Scientist: The starting design is an 88-residue minibinder against a MazG-like family protein from Clostridium.

Target: MENNQDLKIMVDDIEMLLDGILLSGVSVTLGGTLREVNRLAVSCDKFGLKEGASMLFKLEEALKMKRHSLNFDLDEVVKILAVLGSYVSLIKDKMKKL

Starting binder: MSKKKEFAKLARKLLQELAAAGASSEELKIVYLLIQVIAAYFNPSKNKEVKKEVKANKKKVVKIIKNSPKAQKIIKKLMKIVKKIEKQ

The predicted pose of the binder on its target:
Amino acid sequence: MENNQDLKIMVDDIEMLLDGILLSGVSVTLGGTLREVNRLAVSCDKFGLKEGASMLFKLEEALKMKRHSLNFDLDEVVKILAVLGSYVSLIKDKMKKL
Amino acid sequence: MSKKKEFAKLARKLLQELAAAGASSEELKIVYLLIQVIAAYFNPSKNKEVKKEVKANKKKVVKIIKNSPKAQKIIKKLMKIVKKIEKQ
């Protein structure tokens, strides 16, 4: 990665996003949160982090469904939170070895 | 440093550990709901439905946690953090 600082900022922002969702609960998703999820998904894609981008785009879609309906797939959202958390941890571990 | 931030990181780690241990999406959801019940002491995200669902699935939650010493350790840490926040 040629710009380690930008990658570090993005990964930290993803971590903060996940922590914020867990603290407030999925049911209290704000429009600002949705915009941040999209921004980070696009950023992941630009960094070539295809799996991260895919997970964040899926998270965005699921949270949009929640804002419009109580019948959204909470099982899927929680799974994404867990898997994305693991993904972020792996990236952070690789960055420490650089 | 924020006790809430420490709580969030441990909660995320709990879900990660259970997912790695093979917990189903339904089981992960139930543990997530447990996290929300625990967080109720400092988080206004309250839901009678959440408490009801956790209660209805108590045996599944106990079984998942009983089979994971790492999960048990994390849950103990989560409870300690909540107790510290209650004193403030």
């Amino acid at each position: 990665m040629e710009n380690n600082q930008d990658l570090k900022i993005m990964v930290d922002d993803i971590e903060m996003l996940l922590d914020g969702i867990l603290l407030s609960g999925v049911s209290v998703t704000l429009g600002g949160t949705l915009r941040e999820v999209n921004r980070l998904a696009v950023s992941c894609d630009k960094f070539g982090l295809k799996e991260g981008a895919s997970m964040l785009f899926k998270l965005e879609e699921a949270l949009k469904m929640k804002r419009h309906s109580l019948n959204f797939d909470l099982d899927e959202v929680v799974k994404i939170l867990a898997v994305l958390g693991s993904y972020v941890s792996l990236i952070k571990d690789k960055m420490k070895k650089l | 440093m924020s006790k809430k931030k420490e709580f969030a990181k441990l909660a995320r780690k709990l879900l990660q550990e259970l997912a790695a241990a093979g917990a189903s999406s339904e089981e992960l959801k139930i543990v997530y709901l447990l996290i929300q019940v625990i967080a109720a002491y400092f988080n206004p995200s309250k839901n009678k439905e959440v408490k009801k669902e956790v209660k209805a699935n108590k045996k599944k939650v106990v079984k998942i946690i009983k089979n994971s010493p790492k999960a048990q350790k994390i849950i103990k840490k989560l409870m300690k953090i909540v107790k510290k926040i209650e004193k403030q």

How does it sit?

Colleague: Every structure and outcome here is a computed prediction, not a measurement. From binder helix 1, Arg12 forms salt bridges with target Glu15 and Asp19, while Lys4 and Ala8 rest against target Leu23. From helix 2, Lys29 pairs with target Asp75, and Tyr32 lies among target Leu22, Val26, Leu74 and Val78.

Scientist: We begin with A11V/E26D/L28H. Binder Ala11 grazes target Leu22, Glu26 grazes target Asp75, and Leu28 leans on target Lys79. What happens?

Colleague: It ranks far worse than the start, with no reliable binding pose. Crowding by valine or loss of leucine's nonpolar surface could contribute, but the edits can't be separated.

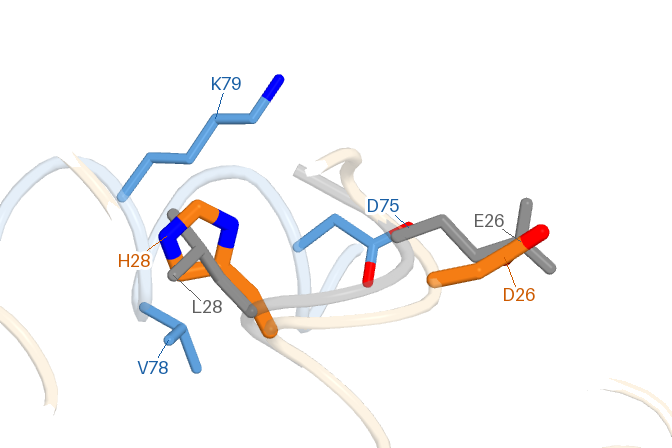
L28H and E26D near target Asp75, Val78 and Lys79, with old side chains gray, new ones orange and target residues blue. Dashes in these pictures mark polar contacts in a single prediction; the text counts only contacts that most of the models share.

Scientist: What about S25E, where the helix 2 serine touches target Asp75?

Colleague: That underperforms in silico, so the start remains the incumbent. Glutamate forms a salt bridge with target Lys79, which perhaps fails to repay losing the serine's fit against the acidic Asp75.

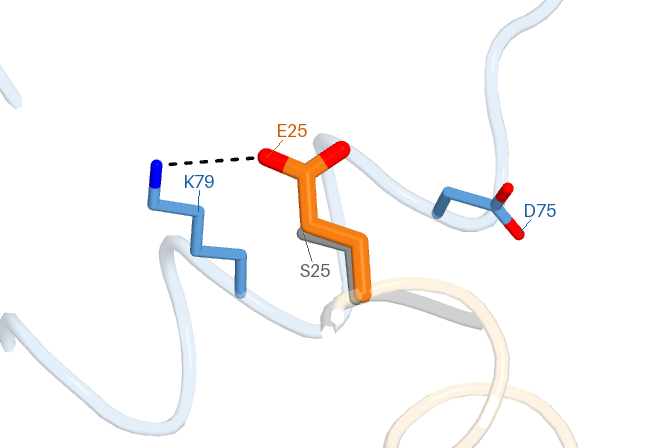
S25E beside target Asp75 and Lys79.

Scientist: Next is K5Q/A19Y/I75L. Binder Ala19, in helix 1, brushes target Ala82; Lys5 and Ile75 have no lasting target contact.

Colleague: This ranks better, and all three edits carry forward. Tyr19 covers target Ala82 and Val83, although binder Gln16 loses a hydrogen bond to target Gly85's backbone. The ring plausibly buries nonpolar surface that alanine hardly reaches, but its effect isn't isolated.

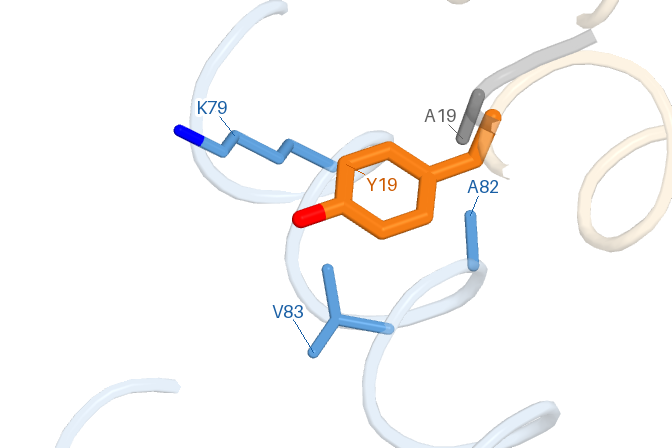
A19Y with target Lys79, Ala82 and Val83.

Scientist: And Q16K/N57A/K80E? Binder Gln16 lies against target Gly85 and Ser86 and hydrogen-bonds to Ser89. The other two, in helices 3 and 4, are off the interface.

Colleague: The set outperforms the incumbent in silico and replaces it. Lys16 keeps the Gly85 and Ser86 contacts without the hydrogen bond. Binder Leu15, Ile35 and Ala39 now meet target Leu81, Leu22 and Leu23, respectively, while binder Gln36 loses its hydrogen bond to target Leu22 and binder Phe42 leaves Leu23. Closer hydrophobic packing may explain the gain, though no single edit can claim it.

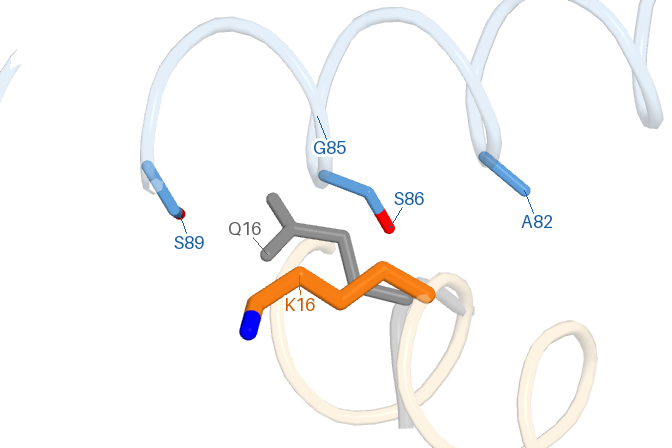
Q16K with target Gly85, Ser86 and Ser89.

Scientist: I65V shortens a helix 3 residue with no persistent target partner. Does it matter?

Colleague: It ranks about level and isn't kept. A few contacts come and go elsewhere, apparently with little net effect.

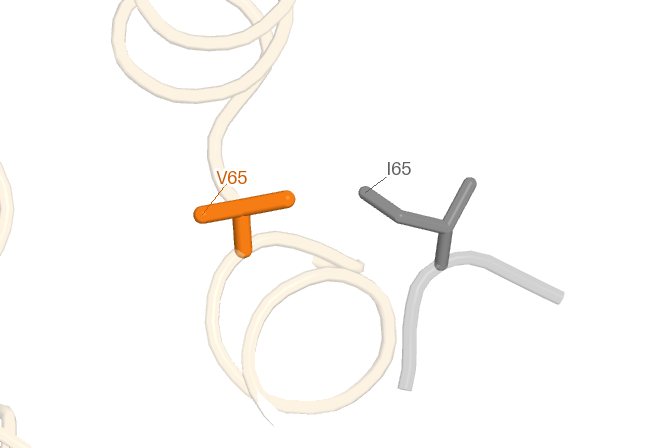
I65V, with the old binder overlaid on the new pose and no target residue near enough to draw.

Scientist: The next round is K16Y/Q36T/E49R. Binder Lys16 contacts target Gly85 and Ser86, Gln36 skims target Ser24 and Gly25, and Glu49 skims target Ser27 and Val28.

Colleague: Together they are expected to hurt. Tyr16 adds target Ser89 and Arg49 hydrogen-bonds to target Ser27's backbone, but Thr36 makes no lasting contact and binder Tyr19 leaves target Lys79. Threonine may be too short to reach the target loop, though the contacts don't settle the cause.

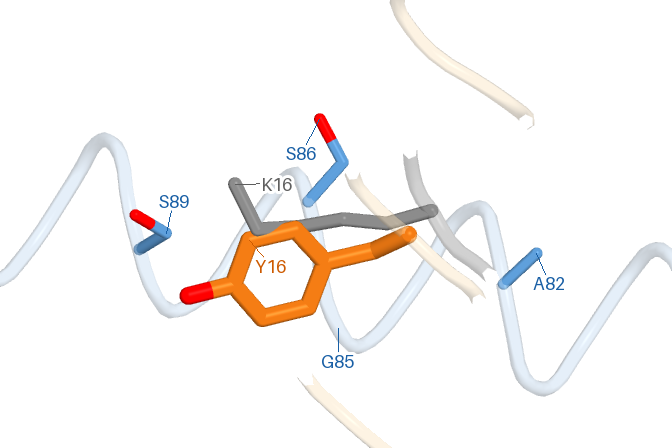
K16Y near target Gly85, Ser86 and Ser89.

Scientist: How about R12D/L15Y/E49V? Besides its salt bridges, binder Arg12 touches target Leu18 and Leu22. Binder Leu15 meets target Leu81 and Ala82, and Glu49 skirts the target loop.

Colleague: It ranks far worse, and the binder can't be placed with confidence. Aspartate would face the acidic target Glu15 and Asp19, so repulsion is a likely contributor. Tyrosine may also crowd the leucine's site.

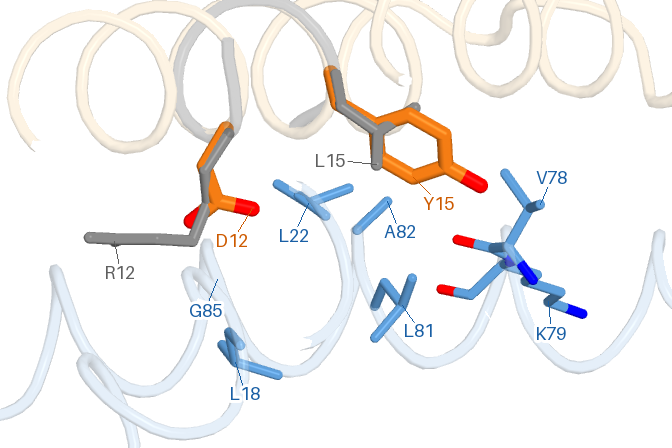
R12D and L15Y overlaid on the earlier design's pose, near target Leu18, Leu22, Leu81 and Ala82.

Scientist: A39Q changes the helix 2 alanine resting on target Leu23. How does that fare?

Colleague: It is predicted to destabilize the complex greatly. Gln39 only grazes target Leu22 and Leu23, and binder Leu15 and Ile35 lose target Leu81 and Leu22. Binder Gln36 and Asn43 gain hydrogen bonds to the target backbone, evidently without compensating. The longer, polar side chain probably disrupts a close nonpolar fit.

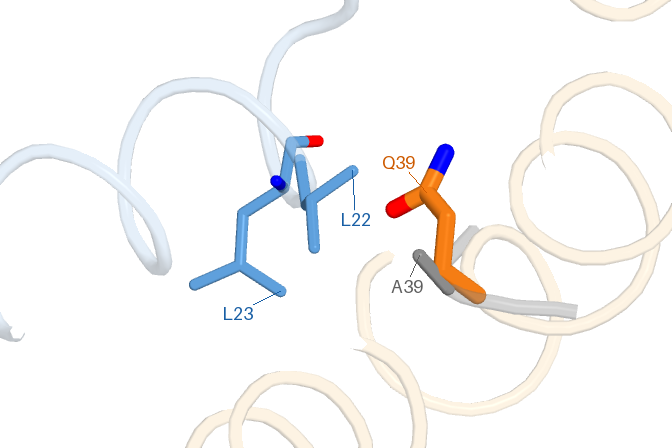
A39Q beside target Leu22 and Leu23.

Scientist: Then Y32E. The binder's tyrosine contacts target Leu22, Val26, Leu74 and Val78, and hydrogen-bonds to Val26's backbone.

Colleague: That underperforms severely in silico, leaving no dependable pose. Glutamate removes the ring and would put a charge among hydrophobic side chains, where shedding its water is presumably costly.

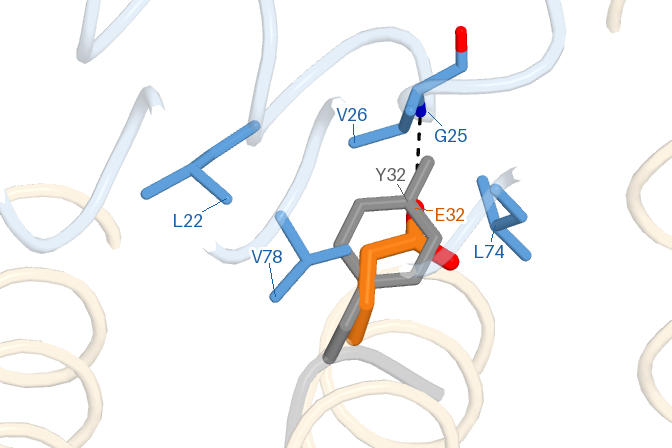
Y32E with target Leu22, Val26, Leu74 and Val78.

Scientist: What of Y19V/Y32F/E53Q? Binder Tyr19 spans target Lys79, Ala82 and Val83, Tyr32 sits as before, and Glu53, in helix 3, hydrogen-bonds to target Ser27.

Colleague: The combination ranks far worse. Phe32 keeps the nonpolar contacts and adds target Leu81, but lacks the hydroxyl for the backbone bond. Val19 reaches only target Ala82, and Gln53 lets go of Ser27. Any of these losses could matter.

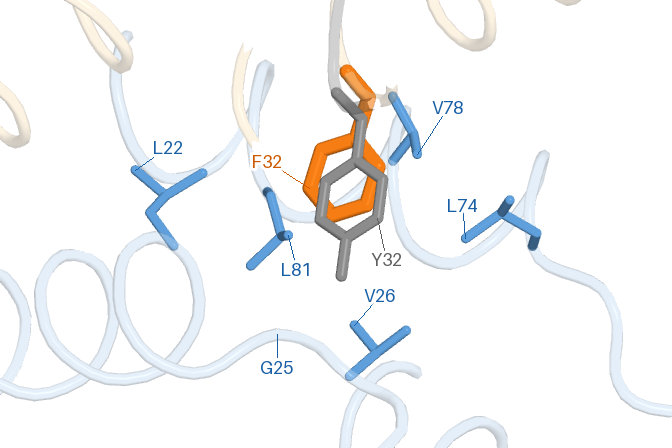
Y32F among target Leu22, Val26, Leu74, Val78 and Leu81.

Scientist: K4M replaces the helix 1 lysine lying against target Leu23. What is predicted?

Colleague: It is expected to hurt. Methionine touches the same leucine, so the contacts don't explain the drop.

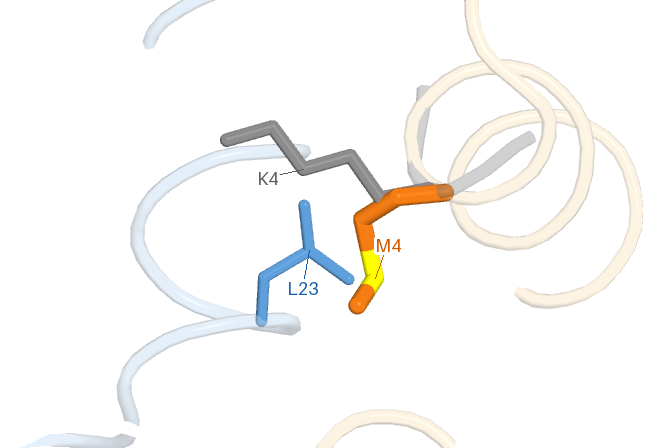
K4M next to target Leu23.

Scientist: Now L15F/Y19L/Q36K. Binder Leu15 touches target Leu81 and Ala82, Tyr19 covers target Lys79, Ala82 and Val83, and Gln36 brushes target Ser24 and Gly25.

Colleague: This underperforms by a wide margin in silico. Phe15 trades target Leu81 for Leu22 and Val78, and Leu19 loses target Lys79. Lys36 hydrogen-bonds to the backbone of target Leu22 and Leu23. Those contacts look reasonable and offer no clear cause, though phenylalanine may be too bulky here.

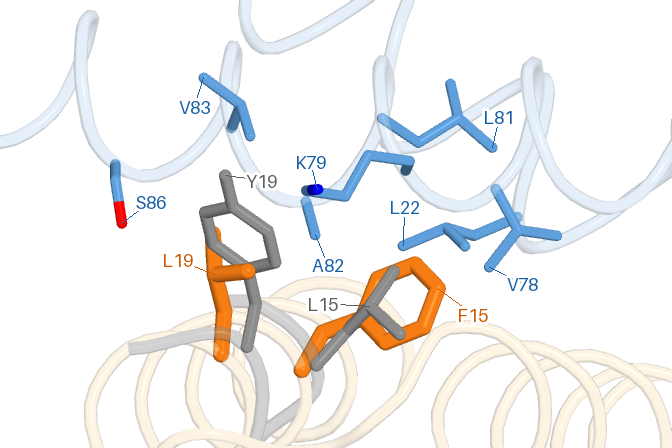
L15F and Y19L with target Leu22, Val78, Lys79, Leu81, Ala82 and Val83.

Scientist: And A20Q, at a helix 1 alanine with no regular target contact?

Colleague: It is predicted to stabilize the complex, giving a new incumbent. Gln20 touches and hydrogen-bonds to target Ser86, which binder Tyr19 now also contacts in place of Lys79. Binder Arg12 loses target Leu22. Glutamine's length probably brings a polar partner within reach, extending the interface.

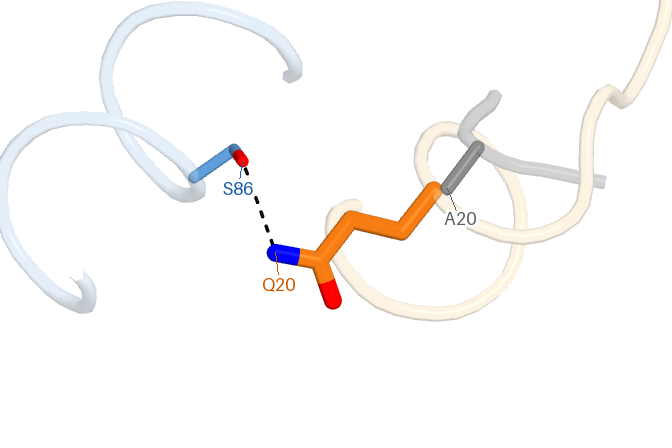
A20Q beside target Ser86.

Scientist: In V31A/V50I/K73E, only binder Val50 has a steady partner, target Val28. Any change?

Colleague: The ranking is essentially unchanged, so the incumbent stays. Ile50 adds target Ser24 while binder Leu15 loses target Leu81, possibly an even trade.

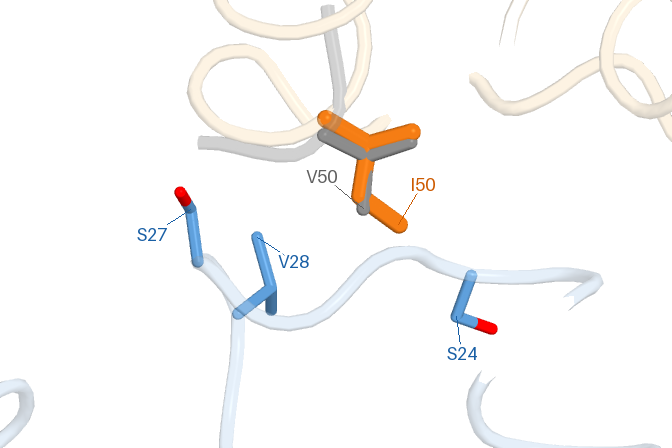
V50I with target Ser24, Ser27 and Val28.

Scientist: Consider K29V/Y32I/E53L. Binder Lys29 touches target Leu74 and pairs with Asp75, Tyr32 occupies its hydrophobic site, and Glu53 bonds to target Ser27.

Colleague: They are expected to hurt badly, and no trustworthy pose emerges. None of the replacements can supply the salt bridge or side-chain hydrogen bonds, and isoleucine probably fills the ring's space poorly. The blame can't be divided.

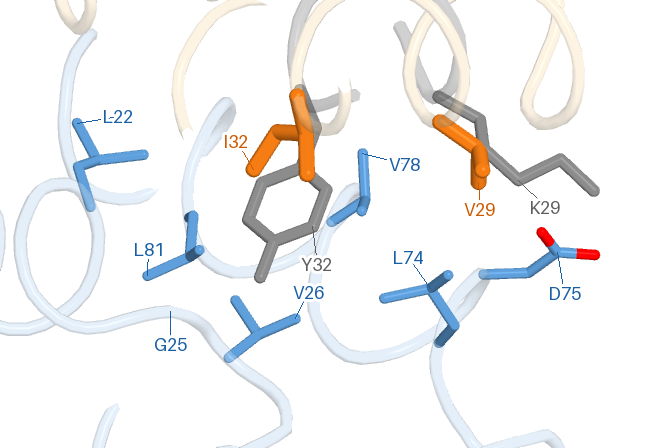
Y32I and K29V near target Leu22, Val26, Leu74, Asp75 and Val78.

Scientist: S25E comes up again, on an incumbent whose Ser25 only lightly touches target Asp75.

Colleague: This time it ranks about the same, and isn't adopted. Glu25 bridges to target Lys79 but lies near Asp75, so attraction and repulsion may cancel. There is also less serine contact to lose, which might explain the difference from the earlier round.

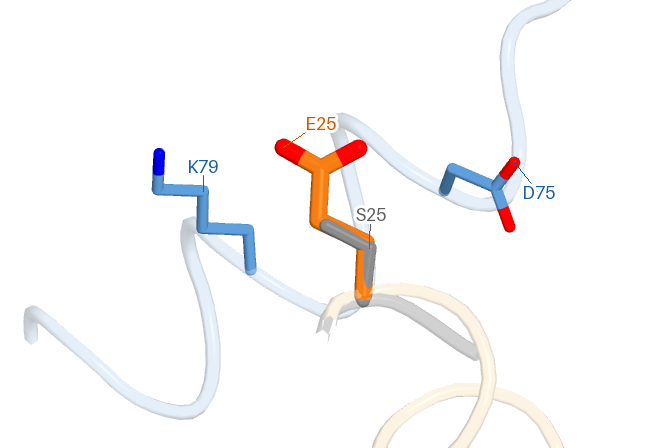
S25E with target Asp75 and Lys79.

Scientist: What about L15F/Y32H/E49Y? Binder Leu15 rests on target Leu81 and Ala82, and Glu49 grazes target Ser27. Binder Tyr32 meets target Leu22, Leu74 and Val78 and bonds to Val26's backbone.

Colleague: It ranks far worse, without a credible pose. Histidine is shorter and more polar than tyrosine, and may manage neither of its roles. Phenylalanine at binder position 15 is again a possible contributor.

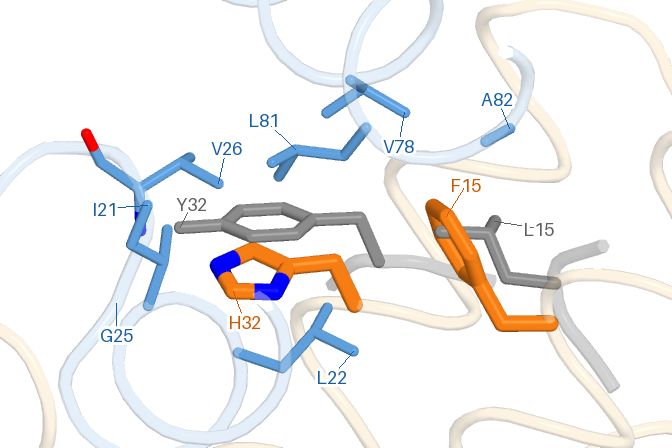
Y32H and L15F near target Leu22, Val26, Val78, Leu81 and Ala82.

Scientist: And Q36D? In this incumbent, the helix 2 glutamine hydrogen-bonds to the backbone of target Leu22 and Gly25.

Colleague: That is predicted to destabilize the complex. Asp36 merely brushes Gly25, although binder Lys16 and Asn43 gain hydrogen bonds to target Ser89 and Leu23. Aspartate is shorter and cannot donate to backbone carbonyls, which likely accounts for the loss.

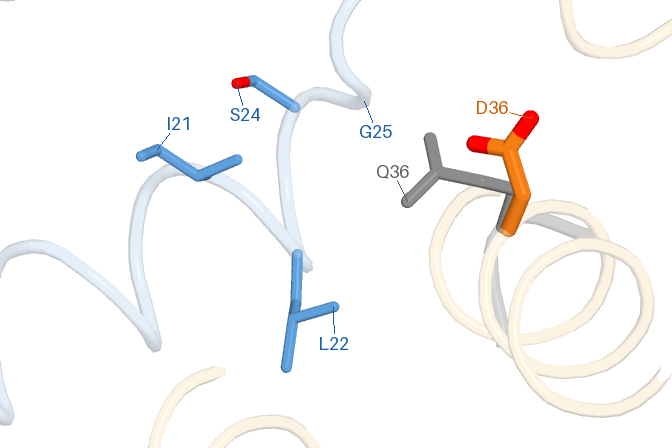
Q36D beside target Ile21, Leu22, Ser24 and Gly25.

Scientist: Which design comes out best overall?

Colleague: The one carrying K5Q/Q16K/A19Y/A20Q/N57A/I75L/K80E. It ranks far better than the start, with a confidently predicted interface.

Final binder: MSKKQEFAKLARKLLKELYQAGASSEELKIVYLLIQVIAAYFNPSKNKEVKKEVKAAKKKVVKIIKNSPKAQKILKKLMEIVKKIEKQ

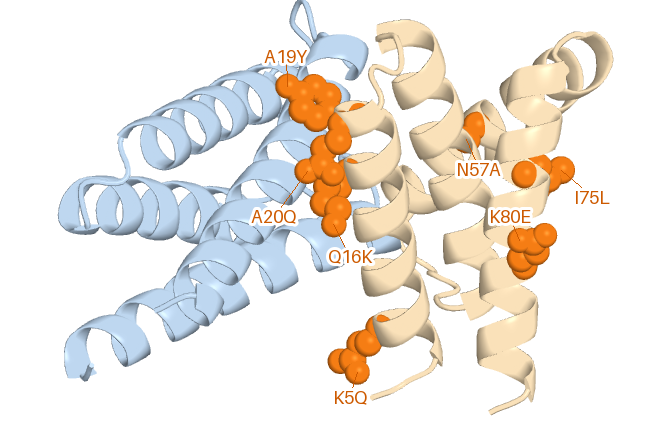
The final complex, with the target pale blue, the binder pale orange and side chains that differ from the start as orange spheres.

Scientist: So what does this target want from a binder?

Colleague: The predictions favor a closely fitted hydrophobic center. Binder Tyr32 sets its ring against target Leu22, Leu74 and Val78 while bonding to Val26's backbone. Binder Leu15, Ile35 and a small Ala39 complete that surface, and Tyr19 extends it over target Ala82 and Val83.

Around the center, they favor matched polar partners: binder Arg12 for target Glu15 and Asp19, Lys29 for target Asp75, Gln20 for target Ser86, Gln36 for the target backbone, and Glu53 for target Ser27. Single edits support binder Lys4, Gln20, Tyr32, Gln36 and Ala39; the case for the rest comes from contacts or grouped edits.

They disfavor an acid at binder position 32 or 36, and probably at 12, as well as a long polar residue at 39 and methionine at 4. Aromatics at 15 and any substitute for Tyr32 also look risky, since every design containing one ranks far worse, even when it gains contacts.